# Reshaping an antibody against a PvuIIC family regulator

We start with an antibody Fv whose heavy chain (HC) and light chain (LC) sit together on a PvuIIC family transcriptional regulator from Bacillota.

Here is the target: MNKVKEKRLEKNLTQLELANLVGVTPKYIGFIENGERNPSLQVAQKIASALGYGIDDIFLQAKCTKCT

And here is the starting design: VH: QVQLVQSGAEVKKPGSSVKVSCKASGYTLTDYLMHWVRQAPGQGLEWIGWIYAGEGSTEYNEKFKGKATITADESTNTAYMELSSLRSEDTAVYYCARRSDSSALGYWGQGTLVTVSS VL: DIQMTQSPSTLSASVGDRVTITCRSSQSLLLGLGINLLEWYQQKPGKAPKLLIYKGSNLQSGVPARFSGSGSGTEFTLTISSLQPDDFATYYCFQYYSRGKTFGQGTKVEVK

The predicted pose of the binder on its target:
Amino acid sequence: MNKVKEKRLEKNLTQLELANLVGVTPKYIGFIENGERNPSLQVAQKIASALGYGIDDIFLQAKCTKCT
Amino acid sequence: QVQLVQSGAEVKKPGSSVKVSCKASGYTLTDYLMHWVRQAPGQGLEWIGWIYAGEGSTEYNEKFKGKATITADESTNTAYMELSSLRSEDTAVYYCARRSDSSALGYWGQGTLVTVSS
Amino acid sequence: DIQMTQSPSTLSASVGDRVTITCRSSQSLLLGLGINLLEWYQQKPGKAPKLLIYKGSNLQSGVPARFSGSGSGTEFTLTISSLQPDDFATYYCFQYYSRGKTFGQGTKVEVK
């Protein structure tokens, strides 16, 4: 699960405000936050930059169930 | 109506610990970040940290790492802050505060005075 | 951490005065699109702080129109256009741009 919602709330941003900073729709931000869509690397980097974090800080791969 | 009701004042000896509660009503605690802020007598406000109870995430002011532990209990809709190894300089009023839906820290608890004296 | 410096530390004023309080940050608080991650709070003795201004210039619901916020980046101003008796209090700016959130040291507005 990504941390987009958590970090957006930390900065007191609405989905609309974050969407405008990144150049996407607020609905698309919602889909990313809920895990329904995976952003491209370019969009993921814009989100992370807008929130003041590294891409791995927000989009850490949490779906590895058998990591060795 | 959103309300944050904190536990009562505490008098503690140096070296002990204290756990302050902040019971939320009018919203679900897991939906928003809860912040903790302190104010020593005659001094300014100082941010301690926040918890996002929905994900169990916390962030602390570096000054308070190892001193403060922020937790939440979803079943009672209550956030907690524990201070360990109390010293006289930890004497302060401690506040919990939540962001409003469209603005900054818009909802504050009434404050809890923690007095550390020998 | 981003350091926040308010001036003045204490201000003596009379009812009806225009009051101006400044807040300077060691780093820009501008996120983009005019969004500054800065807030202003009012606090009276024995009371919790009360939000006045958010995102640098937005007036919180229920706050009198005589309060306004201006500035961007590293310098911000809280203005009270005509001071009222209820406005004698201490005012704090607050940044939440960085992970370490910080308050200014406060400005006490007291009766001249």

Numbering runs sequentially along each chain, with no antibody numbering scheme. Every structure and outcome we discuss is computed, and none is measured.

The heavy chain lies along the target's first helix, where HC L33, W50 and Y52 cover target E6, L9 and E10. In CDR-L1, LC L31, L33, I35 and L37 spread over target K11, L13, E17, N20 and L21. CDR-H3 meets the loop at target N12. Salt bridges join LC K55 to target E17, LC R99 to target D57, and LC K101 to target E10.

At each step we compare a variant with the parent sequence, the best design so far.

## Step 1: LC L37I/Y96L

With LC L37I/Y96L, predicted affinity falls sharply. In the parent, L37 in CDR-L1 and Y96 in CDR-L3 both rest against target K11, and Y96 also reaches target N12. The variant cannot be placed reliably, so its contacts are unknown. Shifting a branch point and removing a ring may spoil the fit around K11, but we cannot separate the swaps.

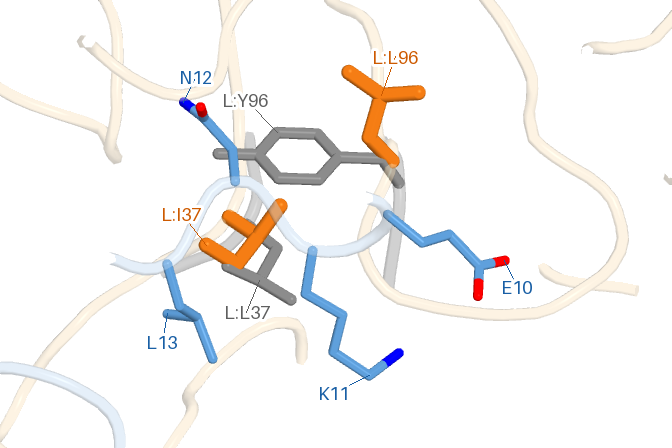
LC L37I/Y96L overlaid on the parent pose near target E10, K11, N12 and L13, with old side chains gray, new ones orange and target residues blue. Here and below, any dashes link polar atoms that lie close in one sampled model; the text follows the consensus of the predictions, so the two can differ.

## Step 2: HC A104N/LC L31W

Predicted affinity is far lower for HC A104N/LC L31W. HC A104, in CDR-H3, grazes target N12 in the parent, while LC L31 nestles against target K11, L13 and L21. Again no dependable pose emerges. Tryptophan may be too bulky for the leucine's place, though the asparagine could contribute too.

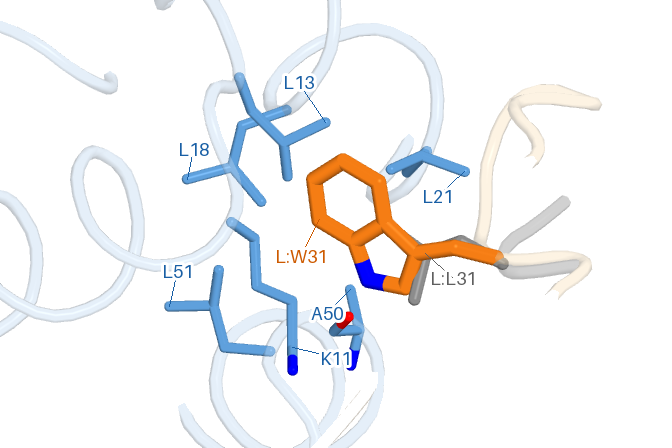
LC L31W overlaid on the parent pose, with target residues including K11, L13 and L21.

## Step 3: HC L29I

HC L29I leaves predicted affinity essentially unchanged. Neither side chain at this CDR-H1 position makes lasting contact with the target, which plausibly explains why the two isomers behave alike. We keep the parent.

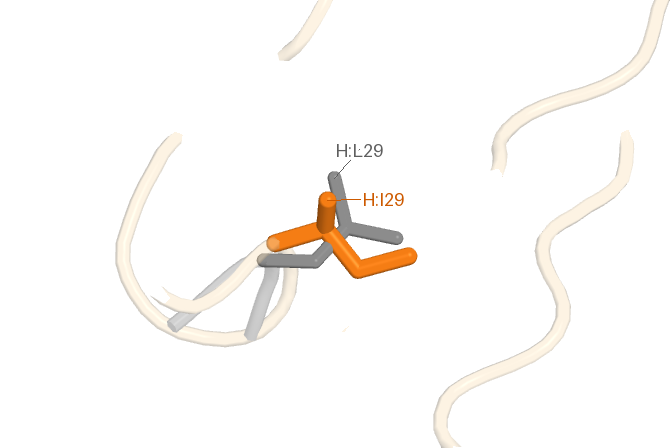
HC L29I, with no target residue near enough to draw.

## Step 4: LC I35R/E39S

Next comes LC I35R/E39S, and predicted affinity falls. The parent's I35 lies against target L13, E17 and L21, while E39 only brushes target N12. Arginine could in principle pair with E17, but it also brings charge to a largely hydrophobic patch. That cost is an inference, since the variant's pose is uncertain and E39 changes too.

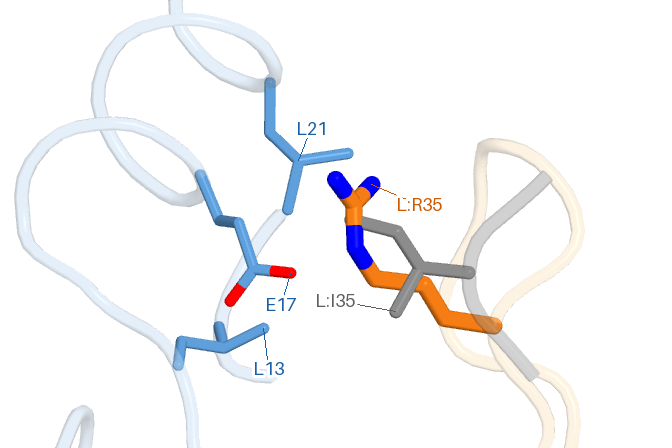
LC I35R beside target L13, E17 and L21.

## Step 5: HC E55Q/LC G100T

Predicted affinity rises with HC E55Q/LC G100T. In CDR-H2, E55 skims target E6, another acid. Glutamine drops that charge and can donate a hydrogen bond, and it now bonds to the backbone of target N2. LC position 100, in CDR-L3, stays clear of the target either way. The glutamine offers the likelier explanation, but it is not tested alone. Both swaps enter the parent sequence.

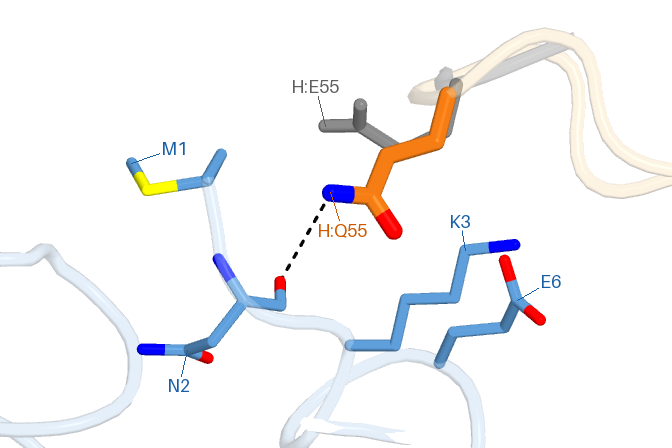
HC E55Q with target M1, N2, K3 and E6.

## Step 6: HC G54A/A104S

For HC G54A/A104S, predicted affinity is higher. Position 54, in CDR-H2, has no persistent contact before or after, and serine 104 grazes target N12 much as alanine does. These contacts do not explain the gain. We carry both swaps forward.

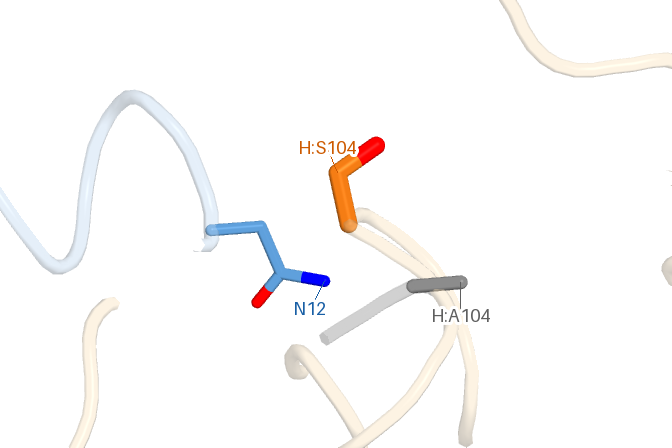
HC A104S next to target N12.

## Step 7: HC D31S/S103R

Predicted affinity holds about level with HC D31S/S103R. Position 31, in CDR-H1, stays at the fringe of target L9. In CDR-H3, the backbone hydrogen bond from position 103 to target N12 disappears, as do the contacts of HC R99 with target L9 and N12. Meanwhile HC D101 gains a salt bridge to target R8. Gains and losses may cancel, and the parent stays.

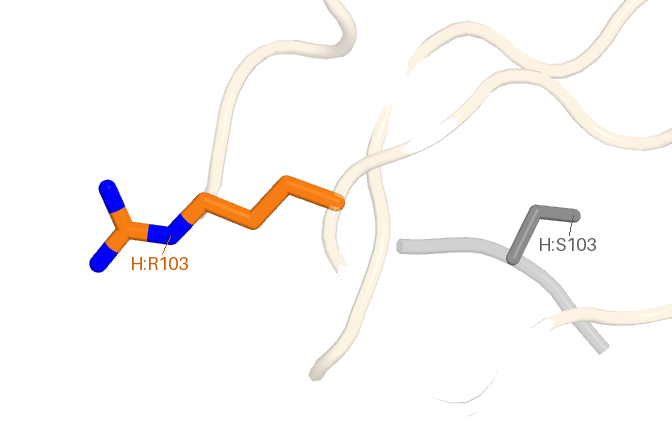
HC S103R, with the parent overlaid on the new pose and no target residue close enough to show.

## Step 8: HC R99H/LC K101N

HC R99H/LC K101N lowers predicted affinity. Histidine preserves the arginine's roles in CDR-H3, touching target L9 and hydrogen bonding to target N12, although HC S100 loses its backbone bond to N12. On the light chain, the short, neutral asparagine gives up both the packing and the salt bridge that lysine makes with target E10. That loss is a plausible cause, though the swaps come together.

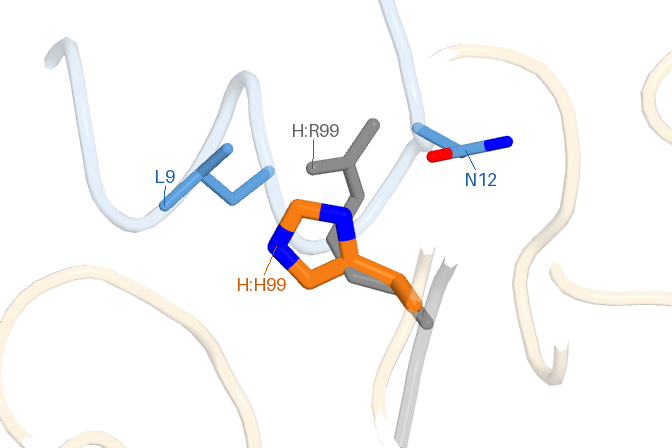
HC R99H alongside target L9 and N12.

## Step 9: LC Y96S/R99S

When we make LC Y96S/R99S, predicted affinity falls. In the parent's CDR-L3, Y96 covers target K11, and R99 leans on target Y53 while pairing with target D57. The serines hardly reach the surface. New hydrogen bonds, from LC E39 to target N12 and from LC K101 to the backbone of target E10, apparently cannot compensate. HC S100 also loses its backbone bond to N12.

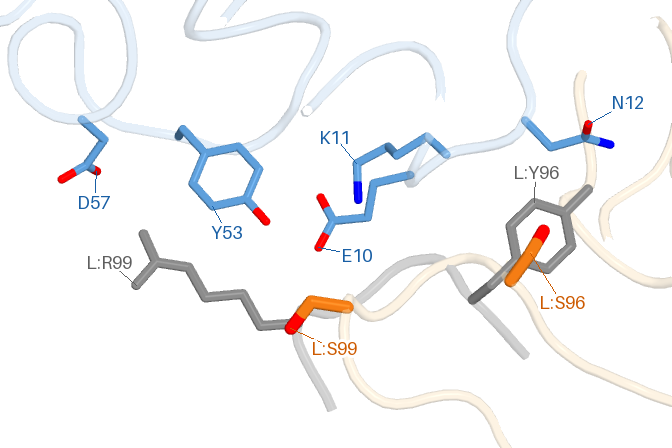
LC Y96S/R99S with target E10, K11, N12, Y53 and D57.

## Step 10: HC R99T

With the single swap HC R99T, predicted affinity rises. Arginine packs against target L9 and hydrogen bonds to target N12, whereas threonine only brushes N12. The backbone bonds from HC S100, S102 and S103 to N12 also go, and HC S104 now hydrogen bonds to it.

So why would giving up contacts help? Perhaps a smaller side chain lets CDR-H3 settle with less crowding, though the contacts alone cannot establish that. T99 joins the parent sequence.

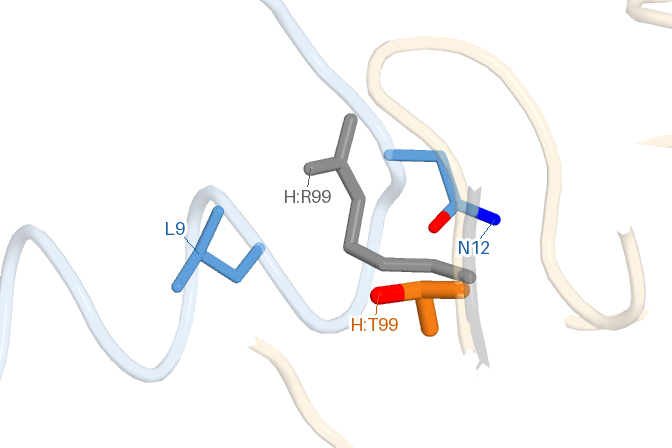
HC R99T near target L9 and N12.

## Step 11: HC L33H

After HC L33H, predicted affinity is about the same. Histidine keeps this CDR-H1 leucine's packing on target L9 and E10, and adds packing and a backbone hydrogen bond at target E6. HC Q55 now touches target K3, but HC W50 loses its hold on E6. It looks like an even trade, and the leucine stays.

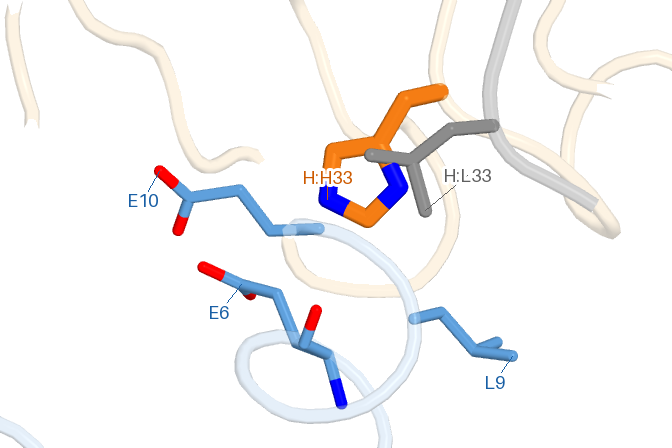
HC L33H against target E6, L9 and E10.

## Step 12: HC S103D/LC K101R

Predicted affinity drops steeply with HC S103D/LC K101R. The aspartate loses serine's faint contact with target N12. Arginine still packs on target E10, but bonds to its backbone in place of the lysine's salt bridge. LC R99 also loses its bridge to target D57, while HC T99 gains a hydrogen bond to N12. Keeping a positive charge does not guarantee the same pairing, and the broken bridges may account for the drop.

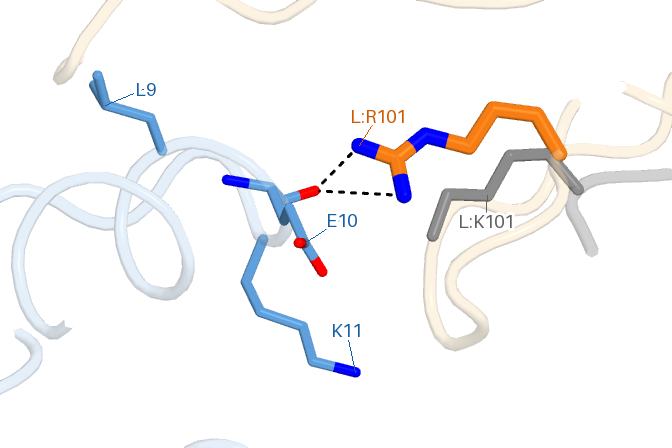
LC K101R with target L9, E10 and K11.

## Step 13: HC T99Y/LC G32A

HC T99Y/LC G32A gives a much lower predicted affinity. Tyrosine packs against target L9 and N12 and hydrogen bonds to N12. HC S102 regains its backbone bond to N12, but HC S104 loses its bond. In CDR-L1, position 32 still grazes target L21, while neighboring LC L31 slips off it. The result fits a preference for a small residue at HC 99, although the alanine may share responsibility.

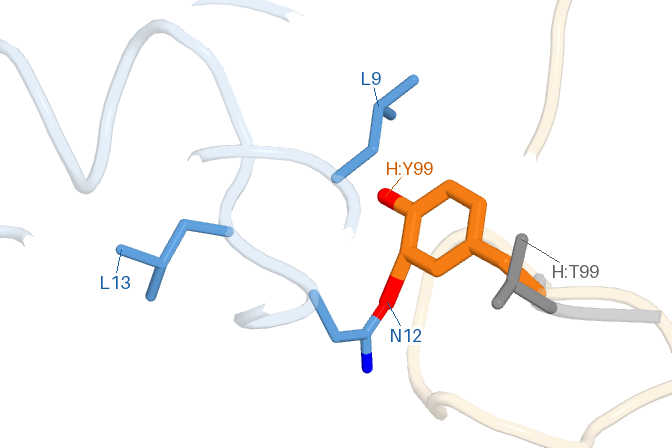
HC T99Y beside target L9, N12 and L13.

## Step 14: HC Y52R/S57R

With HC Y52R/S57R in CDR-H2, predicted affinity is far lower. Y52's packing on target E6 and L9 gives way to an arginine near target K5. R57 turns serine's hydrogen bond with E6 into a salt bridge, but sits close to target K3. HC Q55 loses its bond to target N2, and HC E59 gains a bridge to target K7. Lost packing and repulsion from the flanking lysines probably outweigh the new bridges.

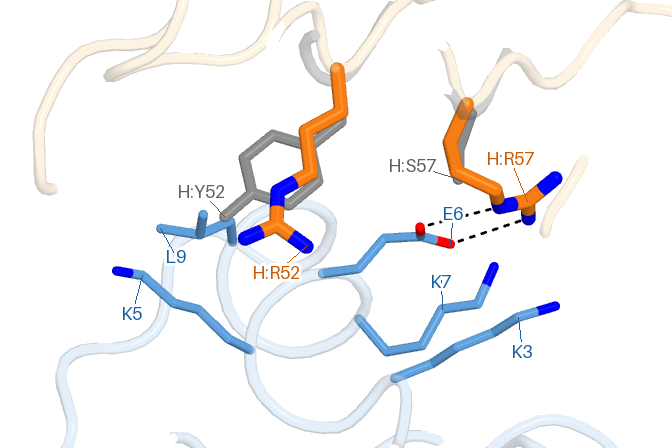
HC Y52R/S57R among target K3, K5, E6, K7 and L9.

## Step 15: HC S102A/S103H

Predicted affinity falls with HC S102A/S103H. Both CDR-H3 positions only skim target N12, before and after, and LC K55 gains packing against target E17. These contacts leave the decline unexplained, and the parent stands.

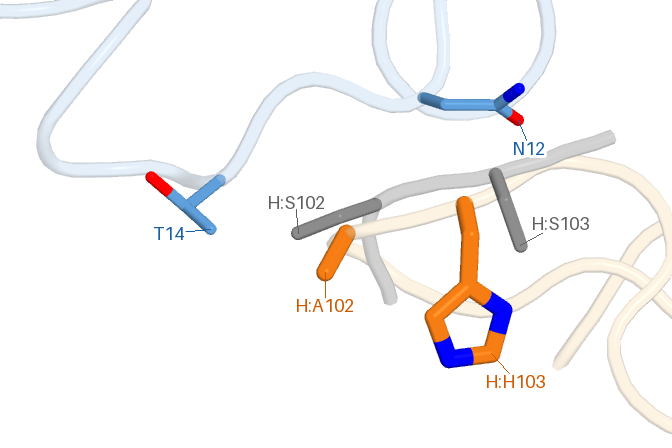
HC S102A/S103H near target N12 and T14.

## What this target wants

The best design overall comes from step 10, carrying HC G54A/E55Q/R99T/A104S and LC G100T. Its modelled interface is confident, and its predicted affinity is far higher than the starting design's.

Here is its sequence: VH: QVQLVQSGAEVKKPGSSVKVSCKASGYTLTDYLMHWVRQAPGQGLEWIGWIYAAQGSTEYNEKFKGKATITADESTNTAYMELSSLRSEDTAVYYCARTSDSSSLGYWGQGTLVTVSS VL: DIQMTQSPSTLSASVGDRVTITCRSSQSLLLGLGINLLEWYQQKPGKAPKLLIYKGSNLQSGVPARFSGSGSGTEFTLTISSLQPDDFATYYCFQYYSRTKTFGQGTKVEVK

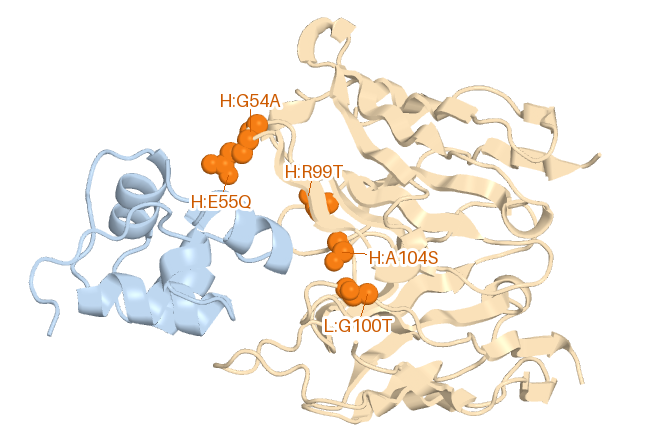
The final complex, with the target pale blue, the binder pale orange and side chains that differ from the start as orange spheres.

Along the target's first helix, the predictions favor aromatic packing from HC W50 and Y52, with leucine or histidine at HC 33. Neutral polar residues suit the edge, where HC Q55 meets target N2 and HC S57 meets target E6. Around target N12, they favor small CDR-H3 side chains, HC T99 and S104.

On the light chain, they favor keeping aliphatic L31, L33, I35 and L37 over the surface spanning target K11, L13 and L21, with aromatic Y96 against K11. They also favor retaining the salt bridges from LC K55, R99 and K101 to target E17, D57 and E10, respectively.

The predictions argue against added bulk or charge on the CDR-L1 patch, large residues at HC 99, trimming the contacting CDR-L3 side chains, and positive charge near target K3 and K5. Most of these lessons rest on paired swaps, so they apply more firmly to regions than to single residues.